Q: The target is a putative nickel-responsive regulator from Acidobacteriota, possibly just one domain of it.

Target sequence: MAGLERITLAIDSDLLSRFDRLLAARGLGNRSEAVRDLIRARLVEEERSTGRKEVVGSLTLLYDHEQRELSDRLVEAGHHHHGARVLATLHVHLDERLCLELLALRGTPAELRLFADALLGLKGVMHGQLVVSSPAVASPRRRRRGKAGAHAHPHDHPHSH

Starting minibinder sequence: RERVITLHVDPPDDESEEARGLFMDRMLEHGVSAEFVRETLEIFLRRFEALRRRRSKSAEMTFRIYQ

Predicted structure:
């Protein structure tokens, strides 16, 4: 137990039940050890091997625009690191100081994480979230498309994207 | 080859659908599932809406496409 820290996680109960079933199926009864193993496996995957297969990811950033044109600098930083390629961006000026940006990226998983980490370390970046597409099998997701659509604003005309 | 499209979106969100469509099309060209794109945009728009509520009206959305 030396070197262990305790943390508290709020986890959706349905998600946790599915996780517990997976652990039971694998003969793993200890949630804490399973979580540590997941963290370790993820870190090892990032540090030791870079997948050679390129994937697509999305990076959402919230940042302070005081450093003028930070969005352009974000793209340039990515190019200079020889990391992910930026496919497209959506950039929203929320006010004179706050920007919300979505970047579509292509690269190996390691390249996407390096790109995201570099941007998250820039001054003025307040929050960031990288999501990487699954290249092989899309796991069943329990995301409900509840009435949150009113706030995700599907004004939905009978047309497709 | 780079292509830049700039869309201005006042708050109502009357032209964000076009920008979302272009963004979605670009990601689909690169082989992701439509489900991934939809989830990505949903997260983005939810965050935009939450932040917009605390602010004045004008917001600008710029769409850029690379290569």
């Amino acid at each position: 137990m030396a070197g262990l820290e305790r943390i508290t996680l709020a986890i959706d109960s349905d998600l946790l039940s599915r996780f517990d079933r997976l652990l039971a199926a694998r003969g793993l009864g200890n949630r804490s050890e399973a979580v540590r193993d997941l963290i370790r496996a993820r870190l090892v995957e990032e540090e030791r091997s870079t997948g050679r297969k390129e994937v697509v990811g999305s990076l959402t950033l919230l940042y302070d625009h005081e450093q003028r044109e930070l969005s352009d600098r974000l793209v340039e930083a990515g190019h200079h690191h020889h990391g992910a390629r930026v496919l497209a961006t959506l950039h929203v000026h929320l006010d004179e100081r706050l920007c919300l940006e979505l970047l579509a990226l292509r690269g190996t998983p390691a390249e996407l994480r390096l790109f995201a980490d570099a941007l998250l370390g820039l001054k003025g970046v307040m929050h960031g979230q990288l999501v990487v597409s699954s290249p092989a099998v899309a796991s069943p997701r329990r995301r409900r498309r509840g009435k949150a659509g009113a706030h995700a604003h599907p004004h939905d005309h009978p047309h497709s994207h | 080859r780079e292509r830049v499209i700039t869309l201005h979106v006042d708050p109502p969100d009357d032209e964000s659908e076009e920008a979302r469509g272009l963004f979605m099309d670009r990601m689909l060209e690169h082989g992701v599932s439509a489900e991934f794109v939809r989830e990505t945009l949903e997260i983005f728009l939810r965050r935009f809406e939450a932040l917009r509520r605390r602010r004045s009206k004008s917001a600008e959305m710029t769409f850029r496409i690379y290569q």

A: All structures and changes in binding discussed here are computed, and none has been confirmed by measurement.

Q: Does mutating the binder's Arg26 to Trp, in the first helix, weaken or strengthen its predicted grip?

A: It weakens it. Arg26 lies against the target's Leu87 and Ala88 and hydrogen-bonds to the Leu87 backbone. Tryptophan keeps the packing but loses that bond, and the binder's His30 slips away from the target's Leu87 and Arg106. Arginine's long, flexible reach probably suits this spot better than a rigid ring.

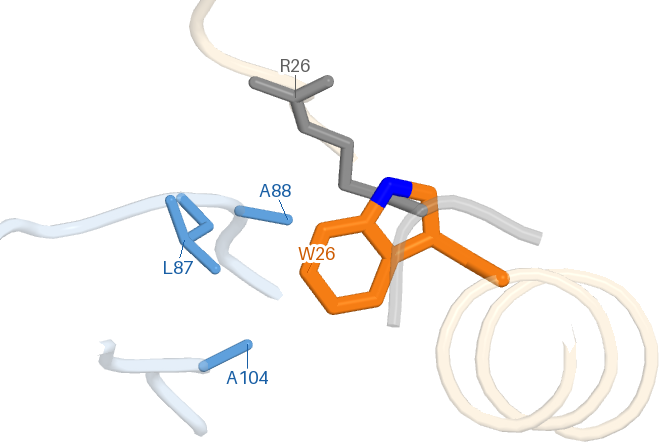
Arg26 to Trp beside the target's Leu87, Ala88 and Ala104, with the old side chain gray, the new one orange and target residues blue. Here and below, any dashes link polar atoms that lie close in one sampled model; the discussion ignores those that don't recur across predictions.

Q: Is Arg38 to Gln, in the binder's second helix, worth synthesizing for tighter binding?

A: Probably not, as predicted binding looks unchanged. Neither side chain makes lasting contact with the target, so removing the charge seems to matter little.

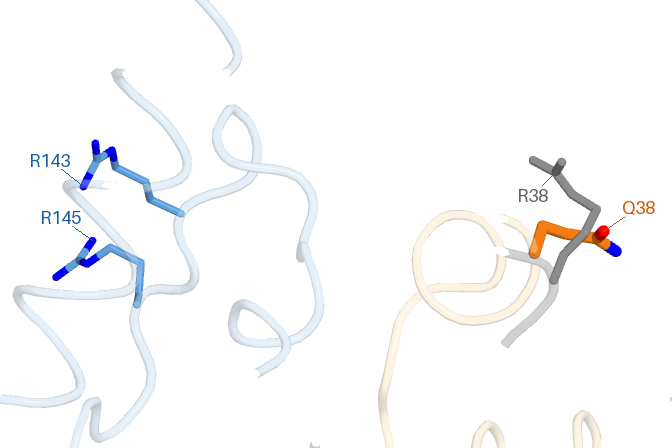
Arg38 to Gln, with the target's Arg143 and Arg145.

Q: Evaluate Phe36 to Leu, also in the second helix: better, worse or equivalent?

A: A worse binder, by prediction. The phenylalanine covers the target's Val131, Val132 and Ser133, while the smaller leucine misses Val132. Other contacts go too, including the binder's Met27 with the target's Ala104. The broad ring may help seat both helices on the target's strands.

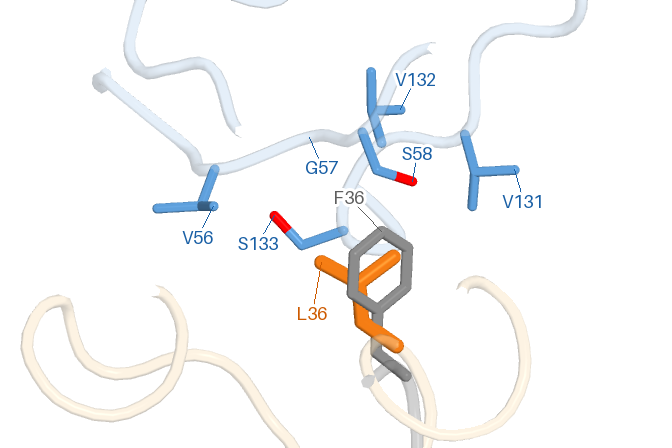
Phe36 to Leu among the target's Val56, Ser58, Val131, Val132 and Ser133.

Q: True or false: Phe63 to Leu, in the binder's second strand, weakens predicted binding.

A: False, it is predicted to bind more strongly, and this variant becomes the parent sequence. Phenylalanine touches the target's Ala88 and Leu90, and leucine keeps only Leu90. The contacts do not explain the gain, though a smaller hydrophobic side chain may fit more comfortably where the two proteins' strands pair.

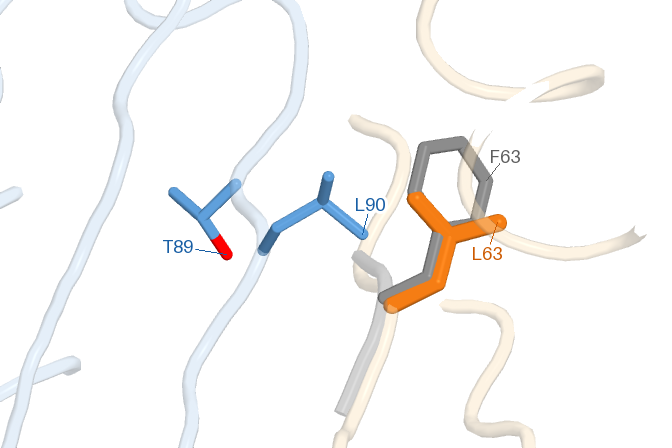
Phe63 to Leu near the target's Thr89 and Leu90, with the old binder laid onto the new pose.

Q: Categorise Phe23 to His in the first helix, together with Glu60 to Val in the second strand: affinity-enhancing, reducing or neutral?

A: Strongly affinity-reducing in the prediction, with no reliable placement of the binder. In the parent sequence, Phe23 rests on a largely hydrophobic target patch of Ala88, Thr89, Leu90, Leu102, Leu103 and Ala104, while Glu60 pairs through its backbone with the target's His93. A polar ring plausibly suits that patch poorly, but the two mutations cannot be judged separately.

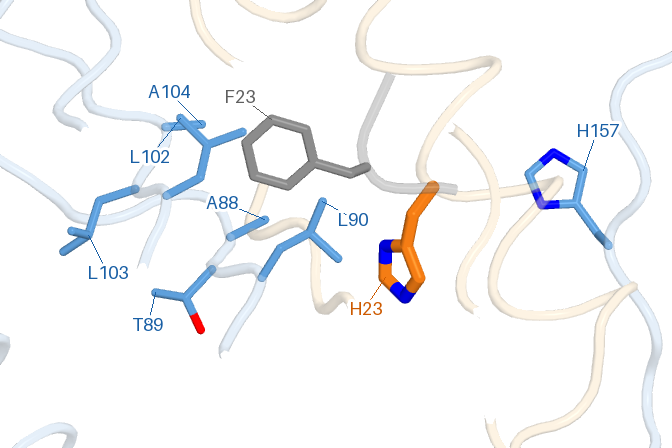
Phe23 to His near the target's Ala88, Leu90, Leu102 and Ala104, with the variant laid onto the earlier design's pose.

Q: Does Phe23 to Thr, combined with Arg64 to Leu in the second strand, make this a weaker binder?

A: Yes, it is predicted to be far weaker, and its position on the target is again uncertain. Threonine is small and partly polar, so it probably cannot cover the patch that Phe23 occupies. Arg64 pairs with the target's Thr89 through backbone atoms that leucine also has, which points toward position 23 without clearing the other mutation.

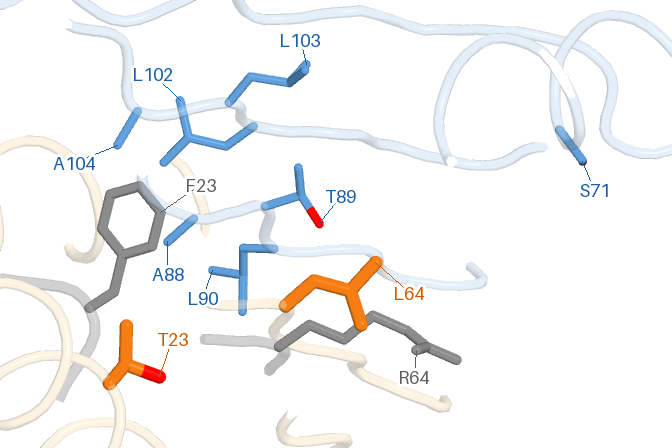
Phe23 to Thr and Arg64 to Leu, with target residues including Ala88, Thr89, Leu90 and Leu102.

Q: What does His30 to Ile, in the first helix, do to the predicted grip?

A: It weakens it greatly. His30 touches the target's Leu87 and Arg106 and hydrogen-bonds to the latter, whereas isoleucine keeps only Leu87. The binder's Phe23 also loses the target's Ala88 and Thr89, and its Arg26 loses the backbone bond to Leu87. That spread suggests the branched side chain disturbs how the whole helix sits.

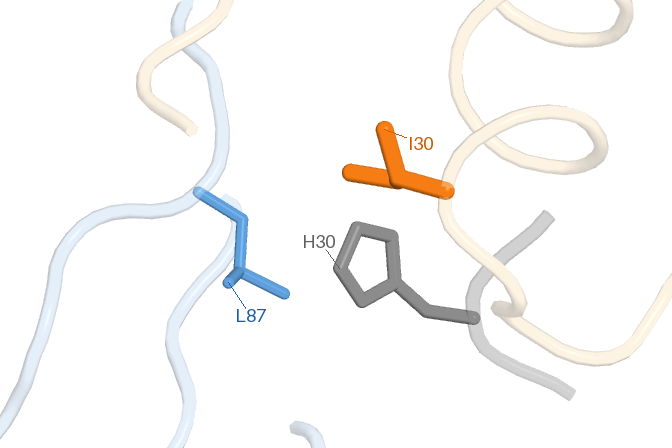
His30 to Ile beside the target's Leu87, with the old binder laid onto the new pose.

Q: Would Phe23 to Val, with Thr62 to Glu in the second strand, be worth making for tighter binding?

A: No, it is expected to bind worse. Valine only grazes the target's Ala88, Leu90 and Leu102, and the binder's Arg26 loses its bond to the target's Leu87. Position 62 keeps its backbone pairing with the target's His91. Hydrophobicity without bulk therefore seems insufficient at 23, although Glu62 may contribute to the loss.

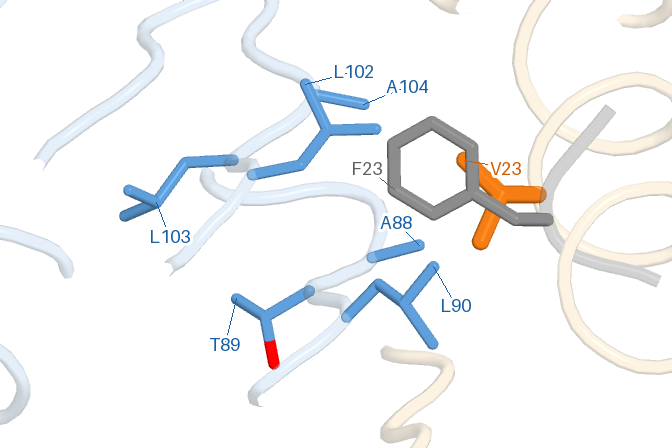
Phe23 to Val over the target's Ala88, Thr89, Leu90, Leu102, Leu103 and Ala104.

Q: Is Leu41 to Trp, in the second helix, better, worse or equivalent?

A: Equivalent, as modelled. Tryptophan presses against the target's Leu90 and Leu102, which leucine hardly reaches. However, the binder's Phe44 loses Leu90, and its Arg55 loses a salt bridge to the target's Asp95. The gains and losses may cancel, so the parent sequence keeps Leu41.

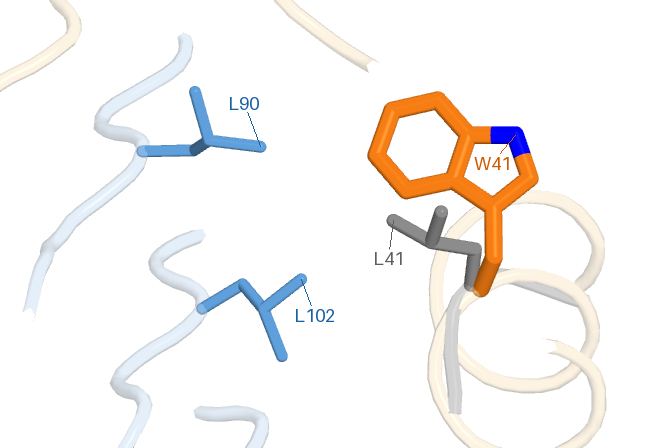
Leu41 to Trp beside the target's Leu90 and Leu102.

Q: True or false: Asp25 to Gly in the first helix, plus Arg47 to Glu in the second, lowers predicted affinity.

A: False, predicted binding barely shifts, and neither mutation is kept. Position 25 has no persistent target contact either way. At 47, glutamate leans on the target's Leu100 as arginine does, suggesting that the contact depends on the side chain's carbon stem more than its charge. The binder's His30 loses its hydrogen bond to the target's Arg106 without evident cost.

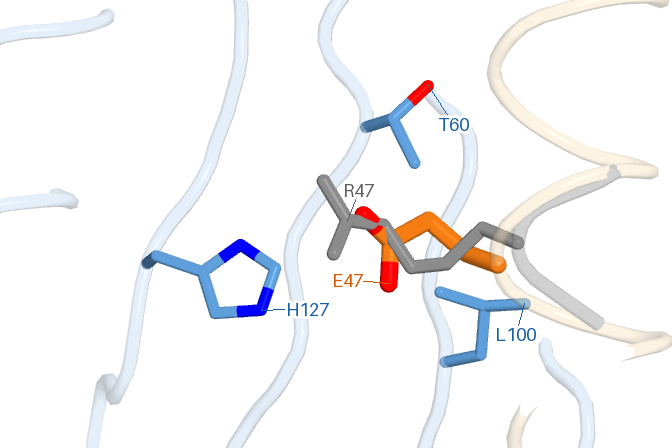
Arg47 to Glu with the target's Thr60, Leu100 and His127.

Q: How would you categorise Arg20 to Leu in the first helix, with Phe44 to Asn in the second?

A: As sharply affinity-reducing, by prediction. Phe44 sits among the target's Leu90, Val92, Leu100 and Leu102. Asparagine keeps only Leu102 of these and adds a hydrogen bond to the target's Thr60, while the binder's Thr40 loses its bond to the target's Ser58. Leu20 meets Leu90 more fully than arginine does, so the likelier cause is the small polar group in Phe44's hydrophobic site.

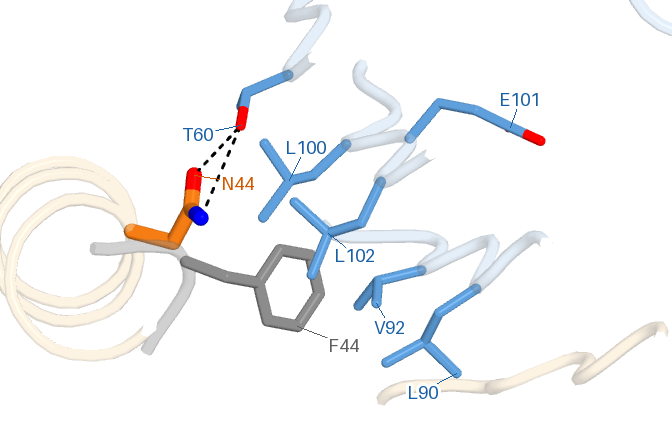
Phe44 to Asn among the target's Thr60, Leu90, Val92, Leu100 and Leu102.

Q: Does Ala34 to Leu, in the second helix, make the binder weaker?

A: Not weaker, just equivalent in the prediction. Neither residue settles against the target, so the extra hydrophobic surface apparently has nothing to bury against.

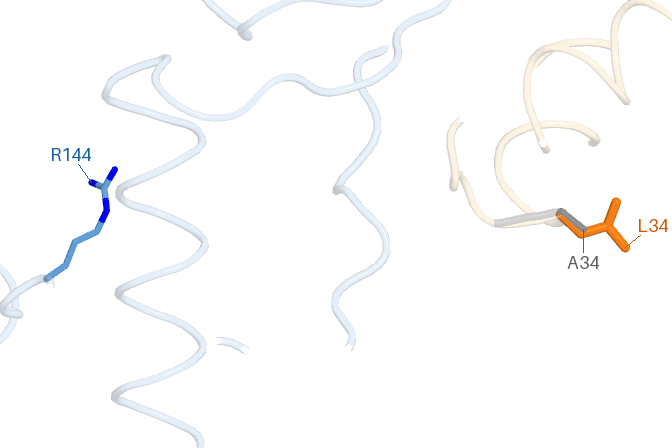
Ala34 to Leu, with the target's Arg144.

Q: Does Arg20 to Leu, now paired with Glu60 to Ile, loosen or tighten the predicted grip?

A: It tightens it, and both mutations join Leu63 in the parent sequence. Leu20 nestles against the target's Leu90, which arginine only brushes. Ile60 keeps the backbone bond to the target's His93, and its branched side chain is a kind that favors strands. Either or both could be responsible. The gain comes despite the binder's His30 losing its hydrogen bond to the target's Arg106, so that bond looks dispensable.

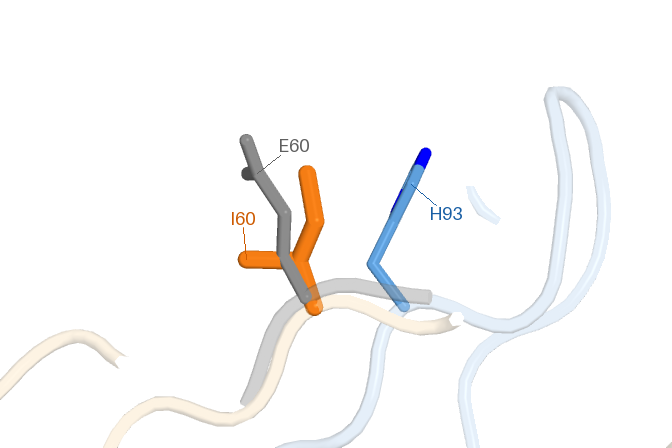
Glu60 to Ile beside the target's His93.

Q: If the goal is tighter binding, is Leu63 to His worth synthesizing?

A: No, it probably binds worse, according to the model. Leucine lies against the target's Leu90, while histidine holds no stable target contact. A polar ring seems a poor partner for that hydrophobic side chain.

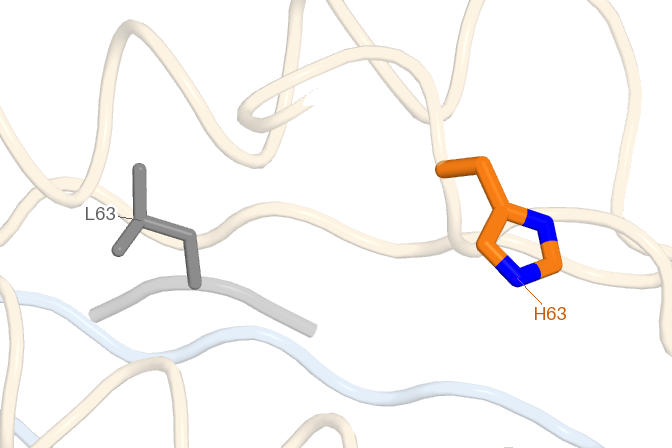
Leu63 to His, with the old binder laid onto the new pose and no target residue close enough to be drawn.

Q: Evaluate Arg55 to His, in the loop after the second helix.

A: It is predicted to be equivalent, so Arg55 stays. Arginine forms a salt bridge with the target's Asp95. Histidine replaces this with a hydrogen bond to the same residue and also touches the target's Leu94, apparently an even trade.

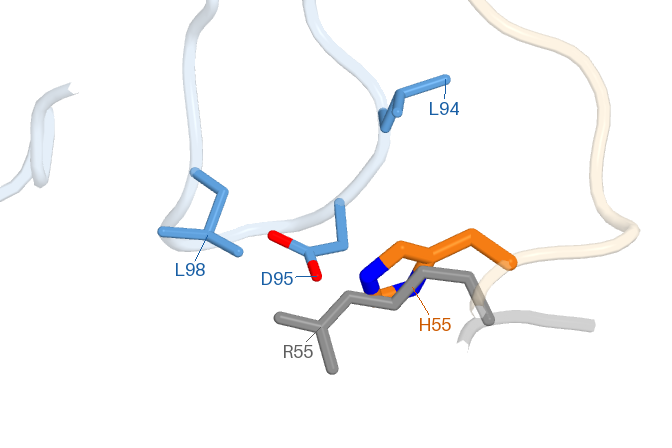
Arg55 to His near the target's Leu94, Asp95 and Leu98.

Q: True or false: His30 to Lys together with Phe44 to Val weakens predicted binding.

A: True, it is predicted to be much weaker, and no dependable bound arrangement emerges. In the parent sequence, His30 touches the target's Val56, Leu87 and Arg106, and Phe44 fills the site around the target's Val92 and Leu100. Lysine could be repelled by Arg106, and valine is probably too short to replace the ring. Either might account for the loss.

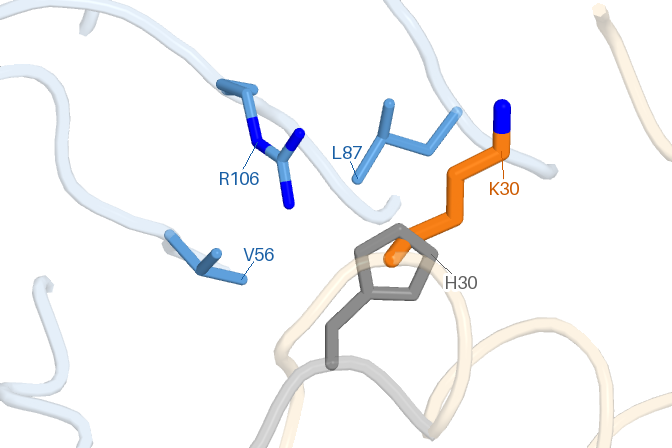
His30 to Lys with the target's Val56, Leu87 and Arg106.

Q: Which category fits Leu63 to Gly: enhancing, reducing or neutral?

A: Affinity-reducing, as computed. Glycine trades leucine's packing on the target's Leu90 for a faint touch of Thr89 and Leu90. The binder's Leu20 also loses Leu90, and its Arg26 loses the bond to the target's Leu87. Since leucine outperforms phenylalanine, histidine and glycine here, the position seems to prefer a medium-sized hydrophobic side chain.

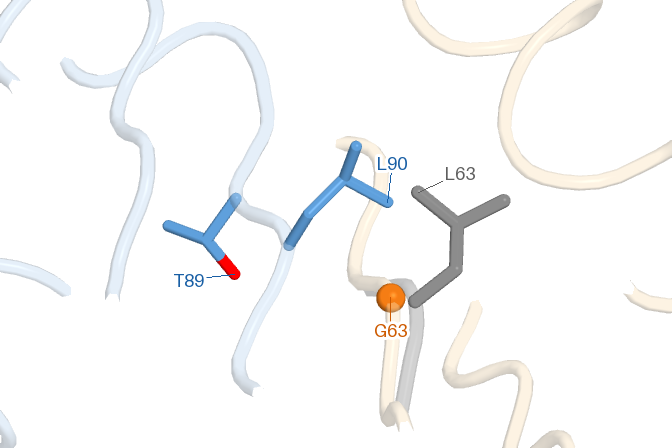
Leu63 to Gly beside the target's Thr89 and Leu90.

Q: Does Ala19 to Leu, in the first helix, leave the binder weaker?

A: Not weaker but stronger, by prediction, and Leu19 enters the parent sequence. Both residues only skim the target's Leu90, so the contacts offer no clear explanation. Leucine might help shield the hydrophobic cluster around Leu90 or steady the binder's own fold.

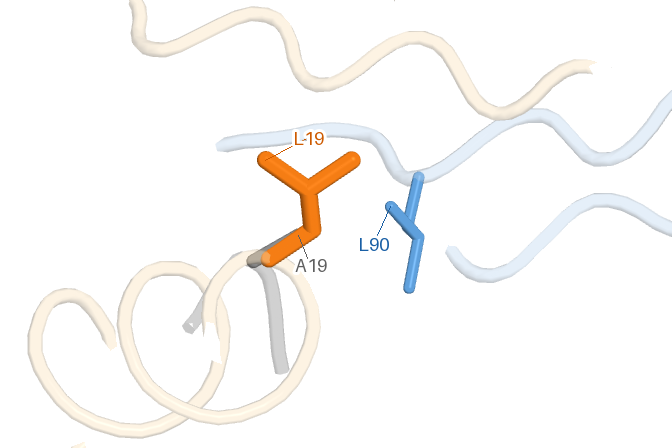
Ala19 to Leu near the target's Leu90.

Q: Does Leu19 to Gln strengthen or weaken the predicted grip?

A: It weakens it, so Leu19 stays. Glutamine makes the same glancing contact with the target's Leu90, and again the contacts do not account for the difference. With leucine ahead of both alanine and glutamine, size and hydrophobicity together may be what counts.

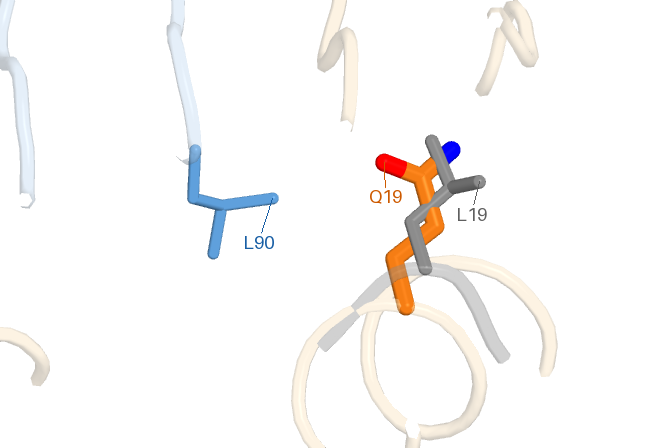
Leu19 to Gln near the target's Leu90.

Q: Which design comes out best overall?

A: The one carrying Ala19 to Leu, Arg20 to Leu, Glu60 to Ile and Phe63 to Leu. It is predicted to bind far better than the starting design, with a confidently modelled interface.

Final sequence: RERVITLHVDPPDDESEELLGLFMDRMLEHGVSAEFVRETLEIFLRRFEALRRRRSKSAIMTLRIYQ

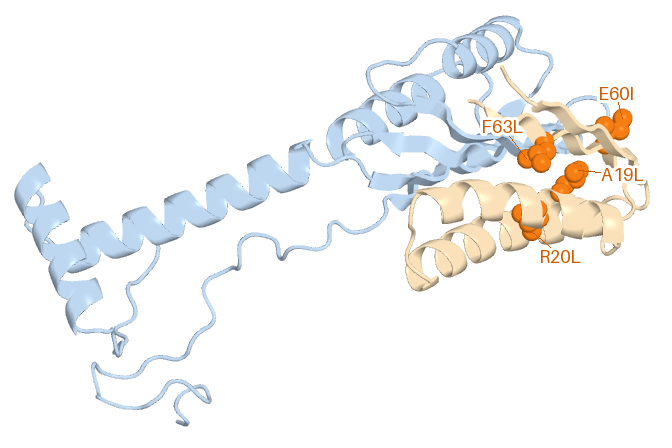
The whole final complex, with the target pale blue, the binder pale orange and the side chains that differ from the start as orange spheres.

Q: What does this target want from a binder?

A: The predictions favor a binder that pairs a strand with the target's sheet and covers the sheet's hydrophobic face with helices. Binder positions 60, 62, 64 and 66 make backbone bonds to the target's His93, His91, Thr89 and Leu87. Large aromatic side chains at binder positions 23, 36 and 44 appear to anchor the helices, though only 36 is changed on its own. Near the target's Leu90, leucine is favored at binder positions 19 and 63, and also at 20 when accompanied by Ile60. The binder's Arg26 and His30 are best kept beside the target's Leu87.

The predictions argue against small or polar replacements for the aromatic anchors, tryptophan at 26, isoleucine at 30, histidine or glycine at 63, and glutamine at 19. The changes tried at binder positions 25, 34, 38, 41, 47 and 55 leave predicted binding about the same, so neither added bulk nor altered charge is an improvement in itself.